# Tuning a minibinder against a bacterial nucleotidyltransferase domain

A tryptophan on one of the target's helices is the landmark of this binding site. Hydrophobic and charged side chains surround it, and a nearby turn leaves backbone groups open to hydrogen bonding. The target is a bacterial polymerase beta nucleotidyltransferase domain-containing protein, and the binder is a helical miniprotein of 80 residues. All structures and binding outcomes here are computed, not measured.

Target sequence: MMPDKELIEKILSVMDNYPEIHIVILFGSAARNRLRPDSDIDIAVAGSRMFSSDQKYDMLLSLSEVLARDVDIVDLQAVAGPILQQALCEGLIIKKTSPPILAELIKKMWYNQADMMPYTRRILKARCKRFIHG

Starting binder: MSIKEKLKKFIREYLGFYNPEEMVEAIDHFTKYELKIMMKRFRASRENTDPSDEKRLELLDLIIEAMEEVLKEKEEEEKQ

This is the structural model for those sequences.
């Protein structure tokens, strides 16, 4: 089930104030339209480089006010492994003003998929779903 | 249907992912060297996959074949 269009429009209205953000991805329960009344909204963002803690905090406050919910912001330039995969694969891309930035993040995701040893993948399967093990 | 389209369909329908177009299109942005490395690793993963895990084998075959197509395209461009 796709997320509510009003939710997406609210997120994008806030993101318009941050021109350095080129990629915005809604992921987690909100992306699957399974938000509980008290659930956090998971939003992944990316610019050309990592954001400072102050930049993240400012975005978090602005989004929380507009959405009337707690927000969890993930900087895609600052993460790898399961979180990067979850956002890129299972999230809904709602802003993409720099296709090269998105392409580089997805290349990183593909590298992560390819770097796992087959034996290690079997061991890790019980703890977290892997892209290859679907 | 092309290999890339089959892979996008598999990702969308079987894995339930939102972004098959972006995931598969990003393969075009790998260099020849990167593609060769990743294909070697995916082939090793395929070799070590239980033959009864048919969906995992199908996914790996589609990934390897899609990367092979892109590699061939890049090799043809170099021959100009």
């Amino acid at each position: 089930m796709m997320p509510d269009k009003e939710l997406i429009e609210k997120i994008l209205s806030v993101m318009d104030n941050y021109p350095e953000i080129h990629i915005v991805i809604l992921f987690g329960s909100a992306a699957r339209n399974r938000l509980r009344p008290d659930s956090d909204i998971d939003i992944a963002v990316a610019g050309s480089r990592m954001f400072s803690s102050d930049q993240k905090y400012d975005m978090l406050l602005s989004l929380s006010e507009v959405l009337a919910r707690d927000v969890d912001i993930v900087d895609l330039q600052a993460v790898a492994g399961p979180i990067l995969q979850q956002a890129l694969c299972e999230g809904l891309i709602i802003k993409k003003t720099s296709p090269p930035i998105l392409a580089e993040l997805i290349k990183k995701m593909w590298y992560n998929q390819a770097d796992m040893m087959p034996y290690t993948r079997r061991i890790l399967k019980a703890r977290c779903k892997r892209f290859i093990h679907g | 249907m092309s290999i890339k389209e089959k892979l996008k369909k598999f990702i969308r329908e079987y894995l339930g992912f939102y972004n098959p177009e972006e995931m598969v299109e990003a393969i075009d942005h790998f260099t020849k060297y990167e593609l060769k490395i990743m294909m070697k690793r995916f082939r090793a993963s395929r070799e070590n996959t239980d033959p009864s895990d048919e969906k995992r084998l199908e996914l790996l075959d589609l990934i390897i074949e899609a990367m092979e197509e892109v590699l061939k395209e890049k090799e043809e461009e170099e021959k100009q």

The binder's loop at positions 17–19 meets the target's turn around C89, E90 and G91. Its second helix lies against target residues L102 to W110, its third reaches on to A114 and D115, and its fourth comes near W110 and I132. Each mutant is made from, and compared with, the working design, meaning the best binder up to that point. Changes always refer to binder residues.

## 1. L15V, L59Y and M67N

This mutant is expected to be a weaker binder. In the first helix, L15 touches the target's F131, and in the fourth, M67 touches W110. Neither the shorter valine nor the polar asparagine keeps a lasting contact. Y59 trades leucine's contact with target I132 for a hydrogen bond to Q113, and the binder repositions. The new bond probably fails to repay the lost hydrophobic contacts.

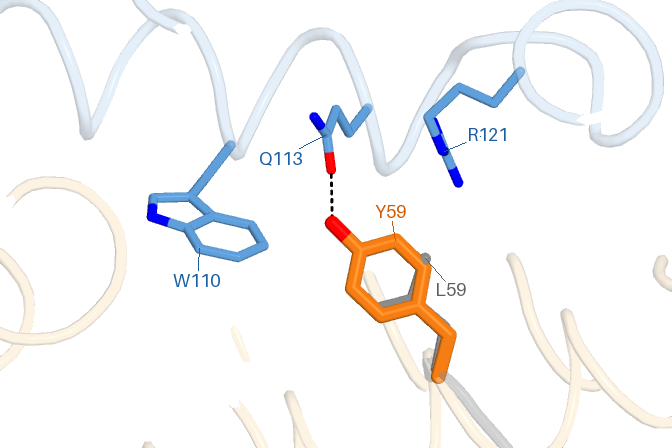
L59Y near target W110, Q113 and R121, with the old binder laid onto the new pose; old side chains are gray, new ones orange and target residues blue. In every panel, a dashed line is a polar contact in that particular model; only those that persist from model to model count as bonds in the text.

## 2. A26E, F30Y and I63F

The calculation strongly disfavors this combination, and it yields no reliable placement of the binder. In the working design, A26 sits against target I106, F30 lies on K107, W110 and Y111, and I63 touches W110. Every replacement is larger, and glutamate brings a charge next to a hydrophobic side chain. Crowding is plausible, but no single change can be blamed.

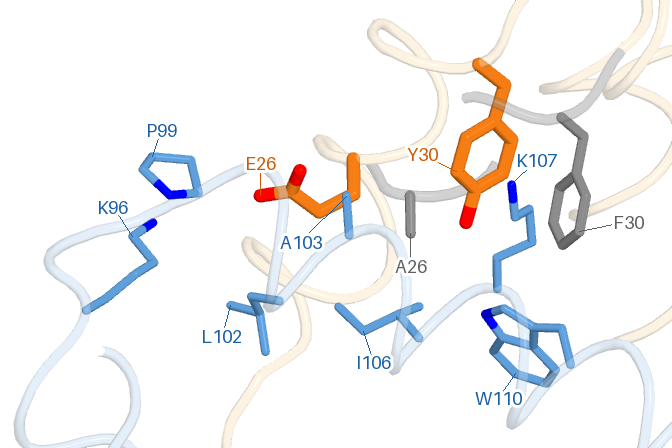
A26E and F30Y, with target residues including A103, I106, K107 and W110.

## 3. Y18D, N19Y and I63F

The predicted effect is strongly negative. Y18 normally hydrogen-bonds to the backbone of target M1, A31 and C89 while resting on E90 to L92, whereas the short, acidic D18 holds on to none of these. Y19 lies against target G91 to I93 but lacks asparagine's bonds to the backbone of L88 and G91. F63 still reaches W110. The binder moves, probably because its loop has lost its polar attachments.

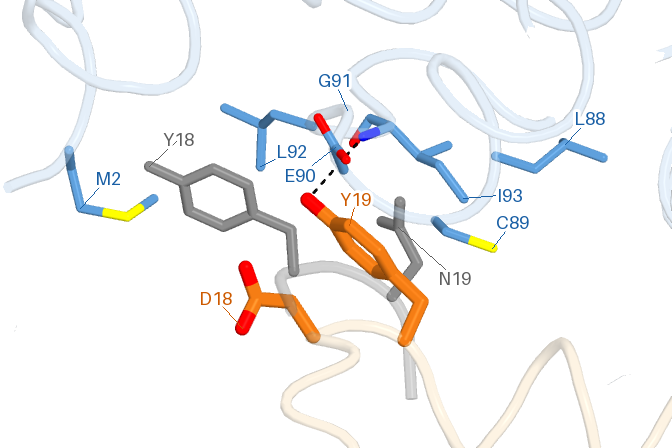
N19Y and Y18D beside the target's L88 to I93 segment.

## 4. N19L

With this change alone, the binder is predicted to bind far more weakly. Leucine is about the size of asparagine, but it has no amide to bond with the backbone of target L88 and G91. It finds no lasting contact, the binder shifts, and neighboring Y18 loses its bonds to M1 and A31. The asparagine appears to fix the position of the whole loop.

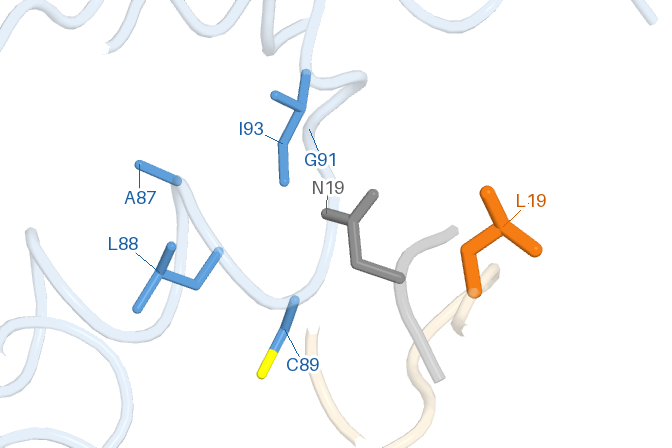
N19L with target A87, L88, C89, G91 and I93.

## 5. Y18F, A26L and R41H

These changes are disfavored by the calculation. F18 keeps a ring against target A31 and E90 to L92 but loses the tyrosine's hydrogen bonds. L26 touches A103 as well as I106 in a rearranged complex. On the third helix, H41 bonds to target Q113, giving up arginine's salt bridge with D115. The polar losses may outweigh the gains, though the changes cannot be separated.

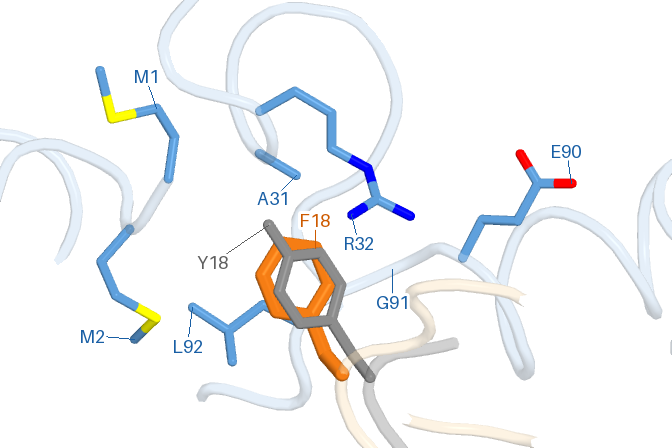
Y18F among target residues including M1, A31, E90 and L92.

## 6. Y18V, E22D and M23A

Weaker binding is predicted for this set. V18 keeps the main-chain bond to target C89 but cannot reach M1 or A31. D22 preserves glutamate's salt bridge with K96 and its contacts with I93 and L102. A23 retains a backbone-mediated bond to W110, yet leaves methionine's hydrophobic partners C89, M109 and F131 behind. The binder shifts, and the contacts point to positions 18 and 23 as the likelier causes.

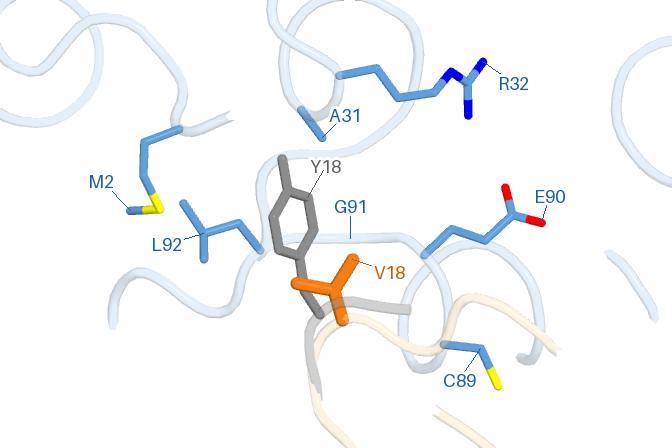
Y18V near target A31, C89, E90, G91 and L92.

## 7. A26L

The predicted effect is large and negative, and the complex can no longer be modelled with confidence. Alanine faces target I106 from the second helix, where a small side chain probably lets the helices approach closely. Leucine is accommodated in mutant 5, but with other changes and a displaced binder, so the lack of room may belong to this particular arrangement.

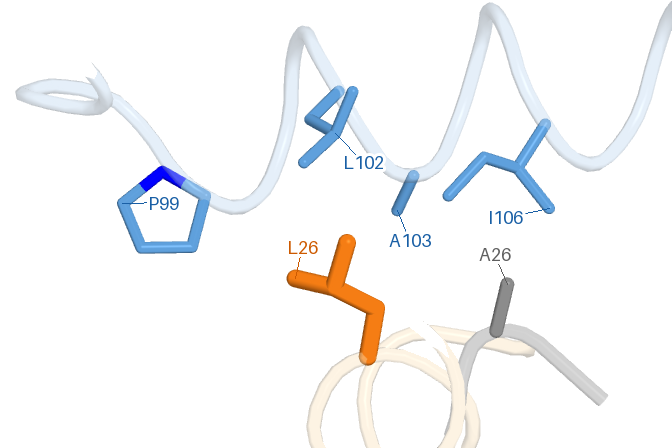
A26L with target P99, L102, A103 and I106.

## 8. F17I

This mutant is expected to be a much weaker binder. The phenylalanine in the loop spans target C89, E90 and F131, while isoleucine reaches only C89. Elsewhere, Y18 loses its bond to target M1, and F30 and E34 lose close contact with Y111. Hydrophobicity alone seems insufficient here: a compact, branched side chain cannot cover what a broad ring does.

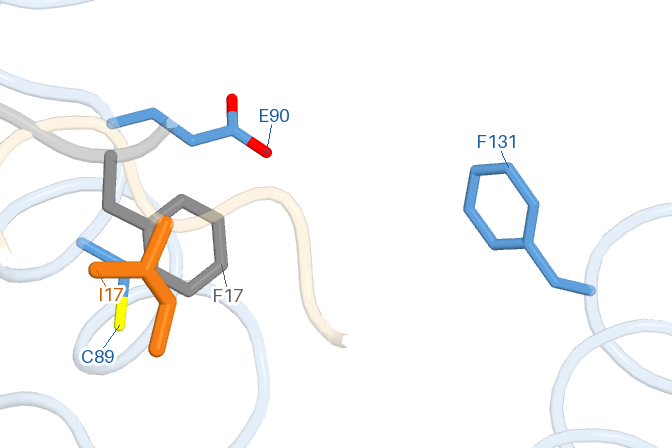
F17I with target C89, E90 and F131.

## 9. F42I, N48H and L59R

The calculation disfavors this mutant. From the third helix, F42 covers target W110, Q113, A114 and I132, but isoleucine keeps only A114. H48 drops asparagine's contact with P118, and R59 exchanges a hydrophobic contact with I132 for a bond to the D115 backbone. The binder settles differently, plausibly because less nonpolar surface is buried at this end.

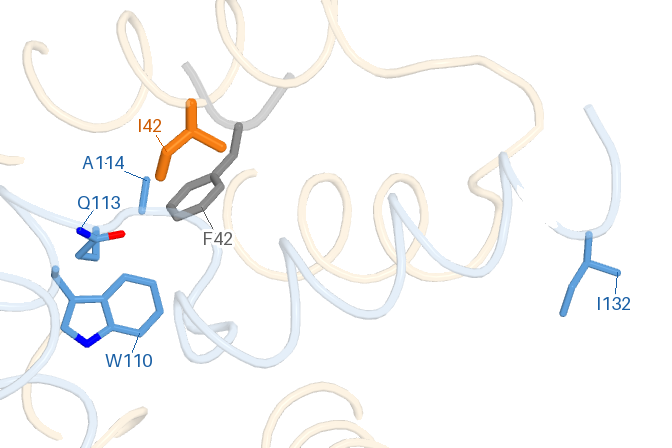
F42I with target W110, Q113, A114 and I132.

## 10. N19Y, I27M and S45L

Here the predicted effect is negative. Y19 bonds to the backbone of target I93 in place of L88 and G91, and Y18 loses its hold on M1, A31 and L92. M27 touches W110 as isoleucine does, while L45 gains contacts with A114 and M117 where serine only grazes P118. As in mutant 4, replacing N19 seems to unsettle the loop.

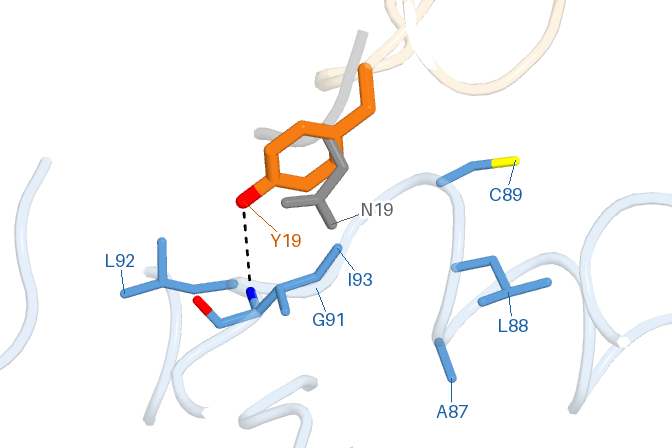
N19Y beside target L88, G91, L92 and I93.

## 11. Y18R

This mutant is predicted to bind more tightly. Arginine keeps the bonds to the backbone of target A31 and C89, and gains one to the E90 backbone in place of M1. Its long stem lies against E90 and L92. A flexible hydrogen-bond donor probably suits these backbone oxygens well, even though some contacts with target F131 and I132 disappear elsewhere. Y18R is carried into the working design.

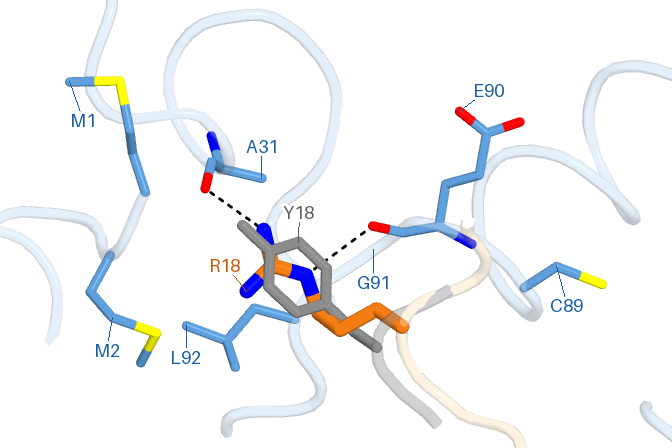
Y18R among target residues including M1, A31, C89, E90 and L92.

## 12. M23A, I37N and S45A

A weaker binder is expected from these changes. A23 again keeps its bond to target W110 while losing methionine's contacts with C89 and M109, and R18 loses its bond to E90. On the third helix, N37 only brushes target Y111, and A45 picks up M117 and P118. These peripheral gains apparently cannot make up for the space left at position 23.

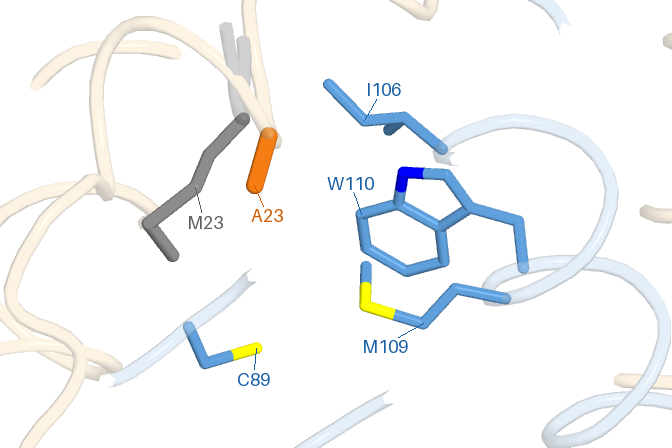
M23A with target C89, I106, M109 and W110.

## 13. M23A

Taken alone, this change is strongly disfavored by the calculation. Alanine merely grazes target I106, the binder slides, and N19 loses its bond to the L88 backbone. Methionine's reach to C89 and M109 therefore seems to brace the binder between the target's turn and helix. The penalty is milder in mutants 6 and 12, a reminder that accompanying changes can alter the cost of a substitution.

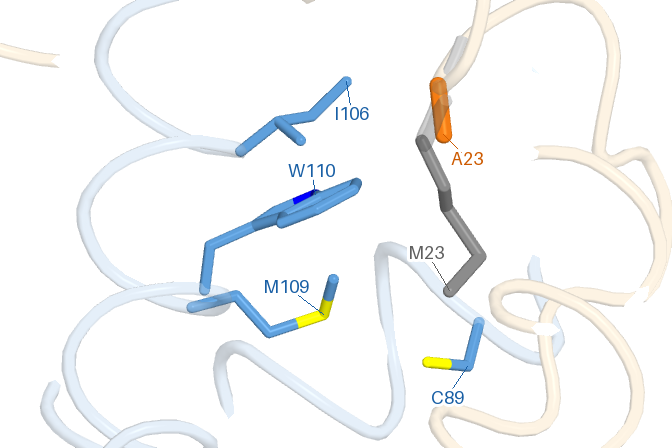
M23A as a single change, with target C89, I106, M109 and W110.

## 14. R18V

The valine mutant is predicted to bind more weakly. The main-chain bond to target C89 survives, as does contact with E90, but the bonds to the A31 and E90 backbone vanish along with the L92 contact. Valine is short and has no side-chain donor, which supports the idea that arginine helps through its reach and its polar tip.

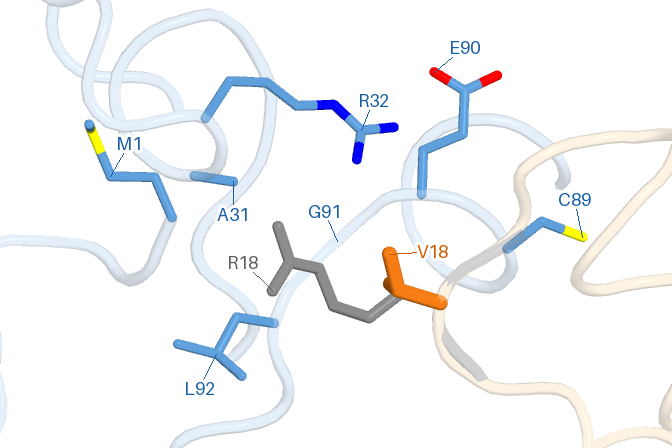
R18V near target A31, C89, E90, G91 and L92.

## 15. H29Y, M38L and S45A

The predicted effect is essentially neutral. At the end of the second helix, Y29 extends from target A103 to P99 and P100 but loses a backbone-mediated bond to K107. L38 touches W110 as well as Y111, and A45 just brushes M117. Gains and losses may cancel, and the working design stays as it is.

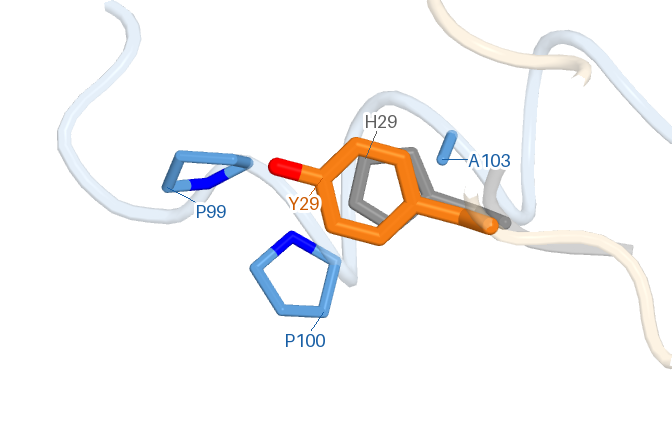
H29Y near target P99, P100 and A103, with the old binder laid onto the new pose.

## 16. F17W, R18V and F42W

The calculation rates this mutant about level with the working design. In a shifted complex, W17 leaves target E90 and spreads from C89 to M109, W110 and Q113. W42 keeps phenylalanine's partners, adds M117 and bonds to the W110 backbone. V18 again lacks arginine's side-chain bonds. Since R18V alone is disfavored, the tryptophans together appear to compensate for it. None of these changes is kept.

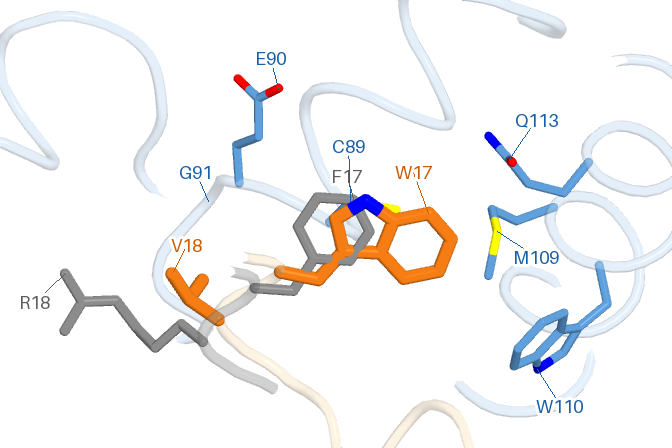
R18V and F17W near target C89, E90, M109 and W110, with the old binder laid onto the new pose.

## 17. F17W, F42W and L59F

This combination is expected to be a stronger binder. W17 reaches target C89, M109 and W110 while R18 keeps its bonds. W42 rests on Q113 and A114, without phenylalanine's contact with W110. F59 meets W110 where leucine has no lasting partner, and the binder's I11 now touches it too. Fuller hydrophobic enclosure of the target's tryptophan is a likely explanation, though no change is isolated. All three join the working design.

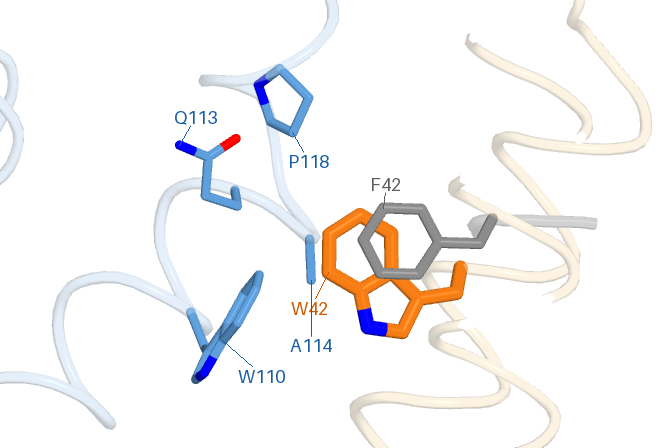
F42W with target W110, Q113, A114 and P118.

## 18. M23I

The predicted effect of this swap is negative. Isoleucine keeps target C89 and M109 and lies against W110, but loses L88 and I106. The binder moves, taking I11 and W17 away from W110. Together with the alanine mutants, this suggests that the position needs methionine's long, unbranched shape as well as its hydrophobicity.

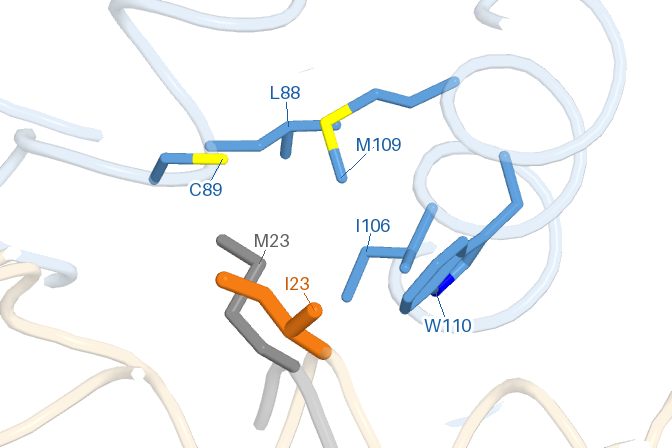
M23I with target L88, C89, I106, M109 and W110.

## 19. I27R

Much weaker binding is predicted for this mutant. I27, on the second helix, only grazes target W110, and arginine makes no lasting contact, so the direct loss does not explain the size of the effect. Nearby, F30 leaves W110, H29 loses its bond to K107, and E34 approaches the similarly charged target E104. A long, charged side chain may disturb the hydrophobic cluster that positions these residues.

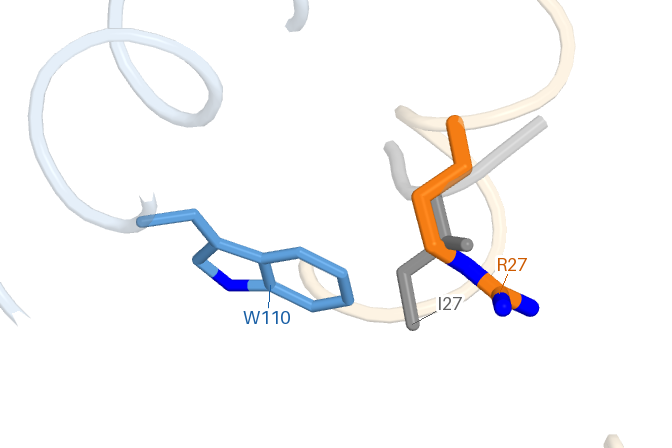
I27R beside target W110.

## The resulting design

The best design is mutant 17, which differs from the start by F17W, Y18R, F42W and L59F. It is predicted to bind more tightly than the starting binder, and its interface is modelled with confidence.

Final binder: MSIKEKLKKFIREYLGWRNPEEMVEAIDHFTKYELKIMMKRWRASRENTDPSDEKRLEFLDLIIEAMEEVLKEKEEEEKQ

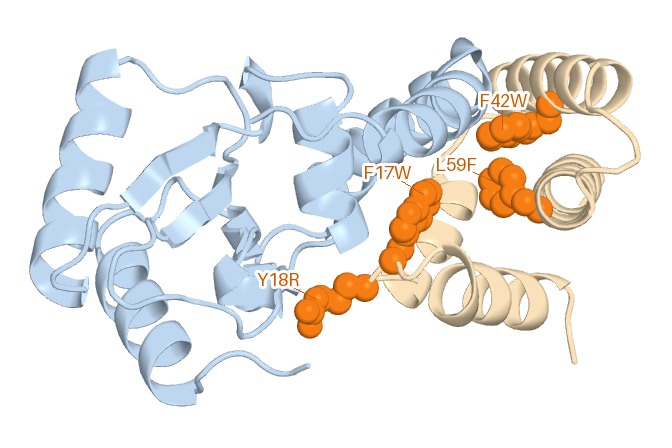
The whole final complex, with the target pale blue, the binder pale orange and the side chains that differ from the start as orange spheres.

## What this target wants from a binder

At the target's turn, the predictions favor side chains that hydrogen-bond to backbone: arginine at binder position 18 for A31 and E90, and asparagine at 19 for L88 and G91. Next to them, they favor a large aromatic residue at 17 and methionine at 23, linking target C89 to M109.

Around target W110, the favored design supplies a hydrophobic shell from I11, W17, F30, M38, F59 and I63, with W42 covering Q113 and A114. The support for W17, W42 and F59 applies to them as a group. Salt bridges from binder E22, E34 and R41 to target K96, K107 and D115 persist, although none is tested alone.

The predictions argue against short side chains at 18, replacing the asparagine at 19, smaller or branched residues at 17 and 23, added bulk at 26, and a long, charged residue at 27.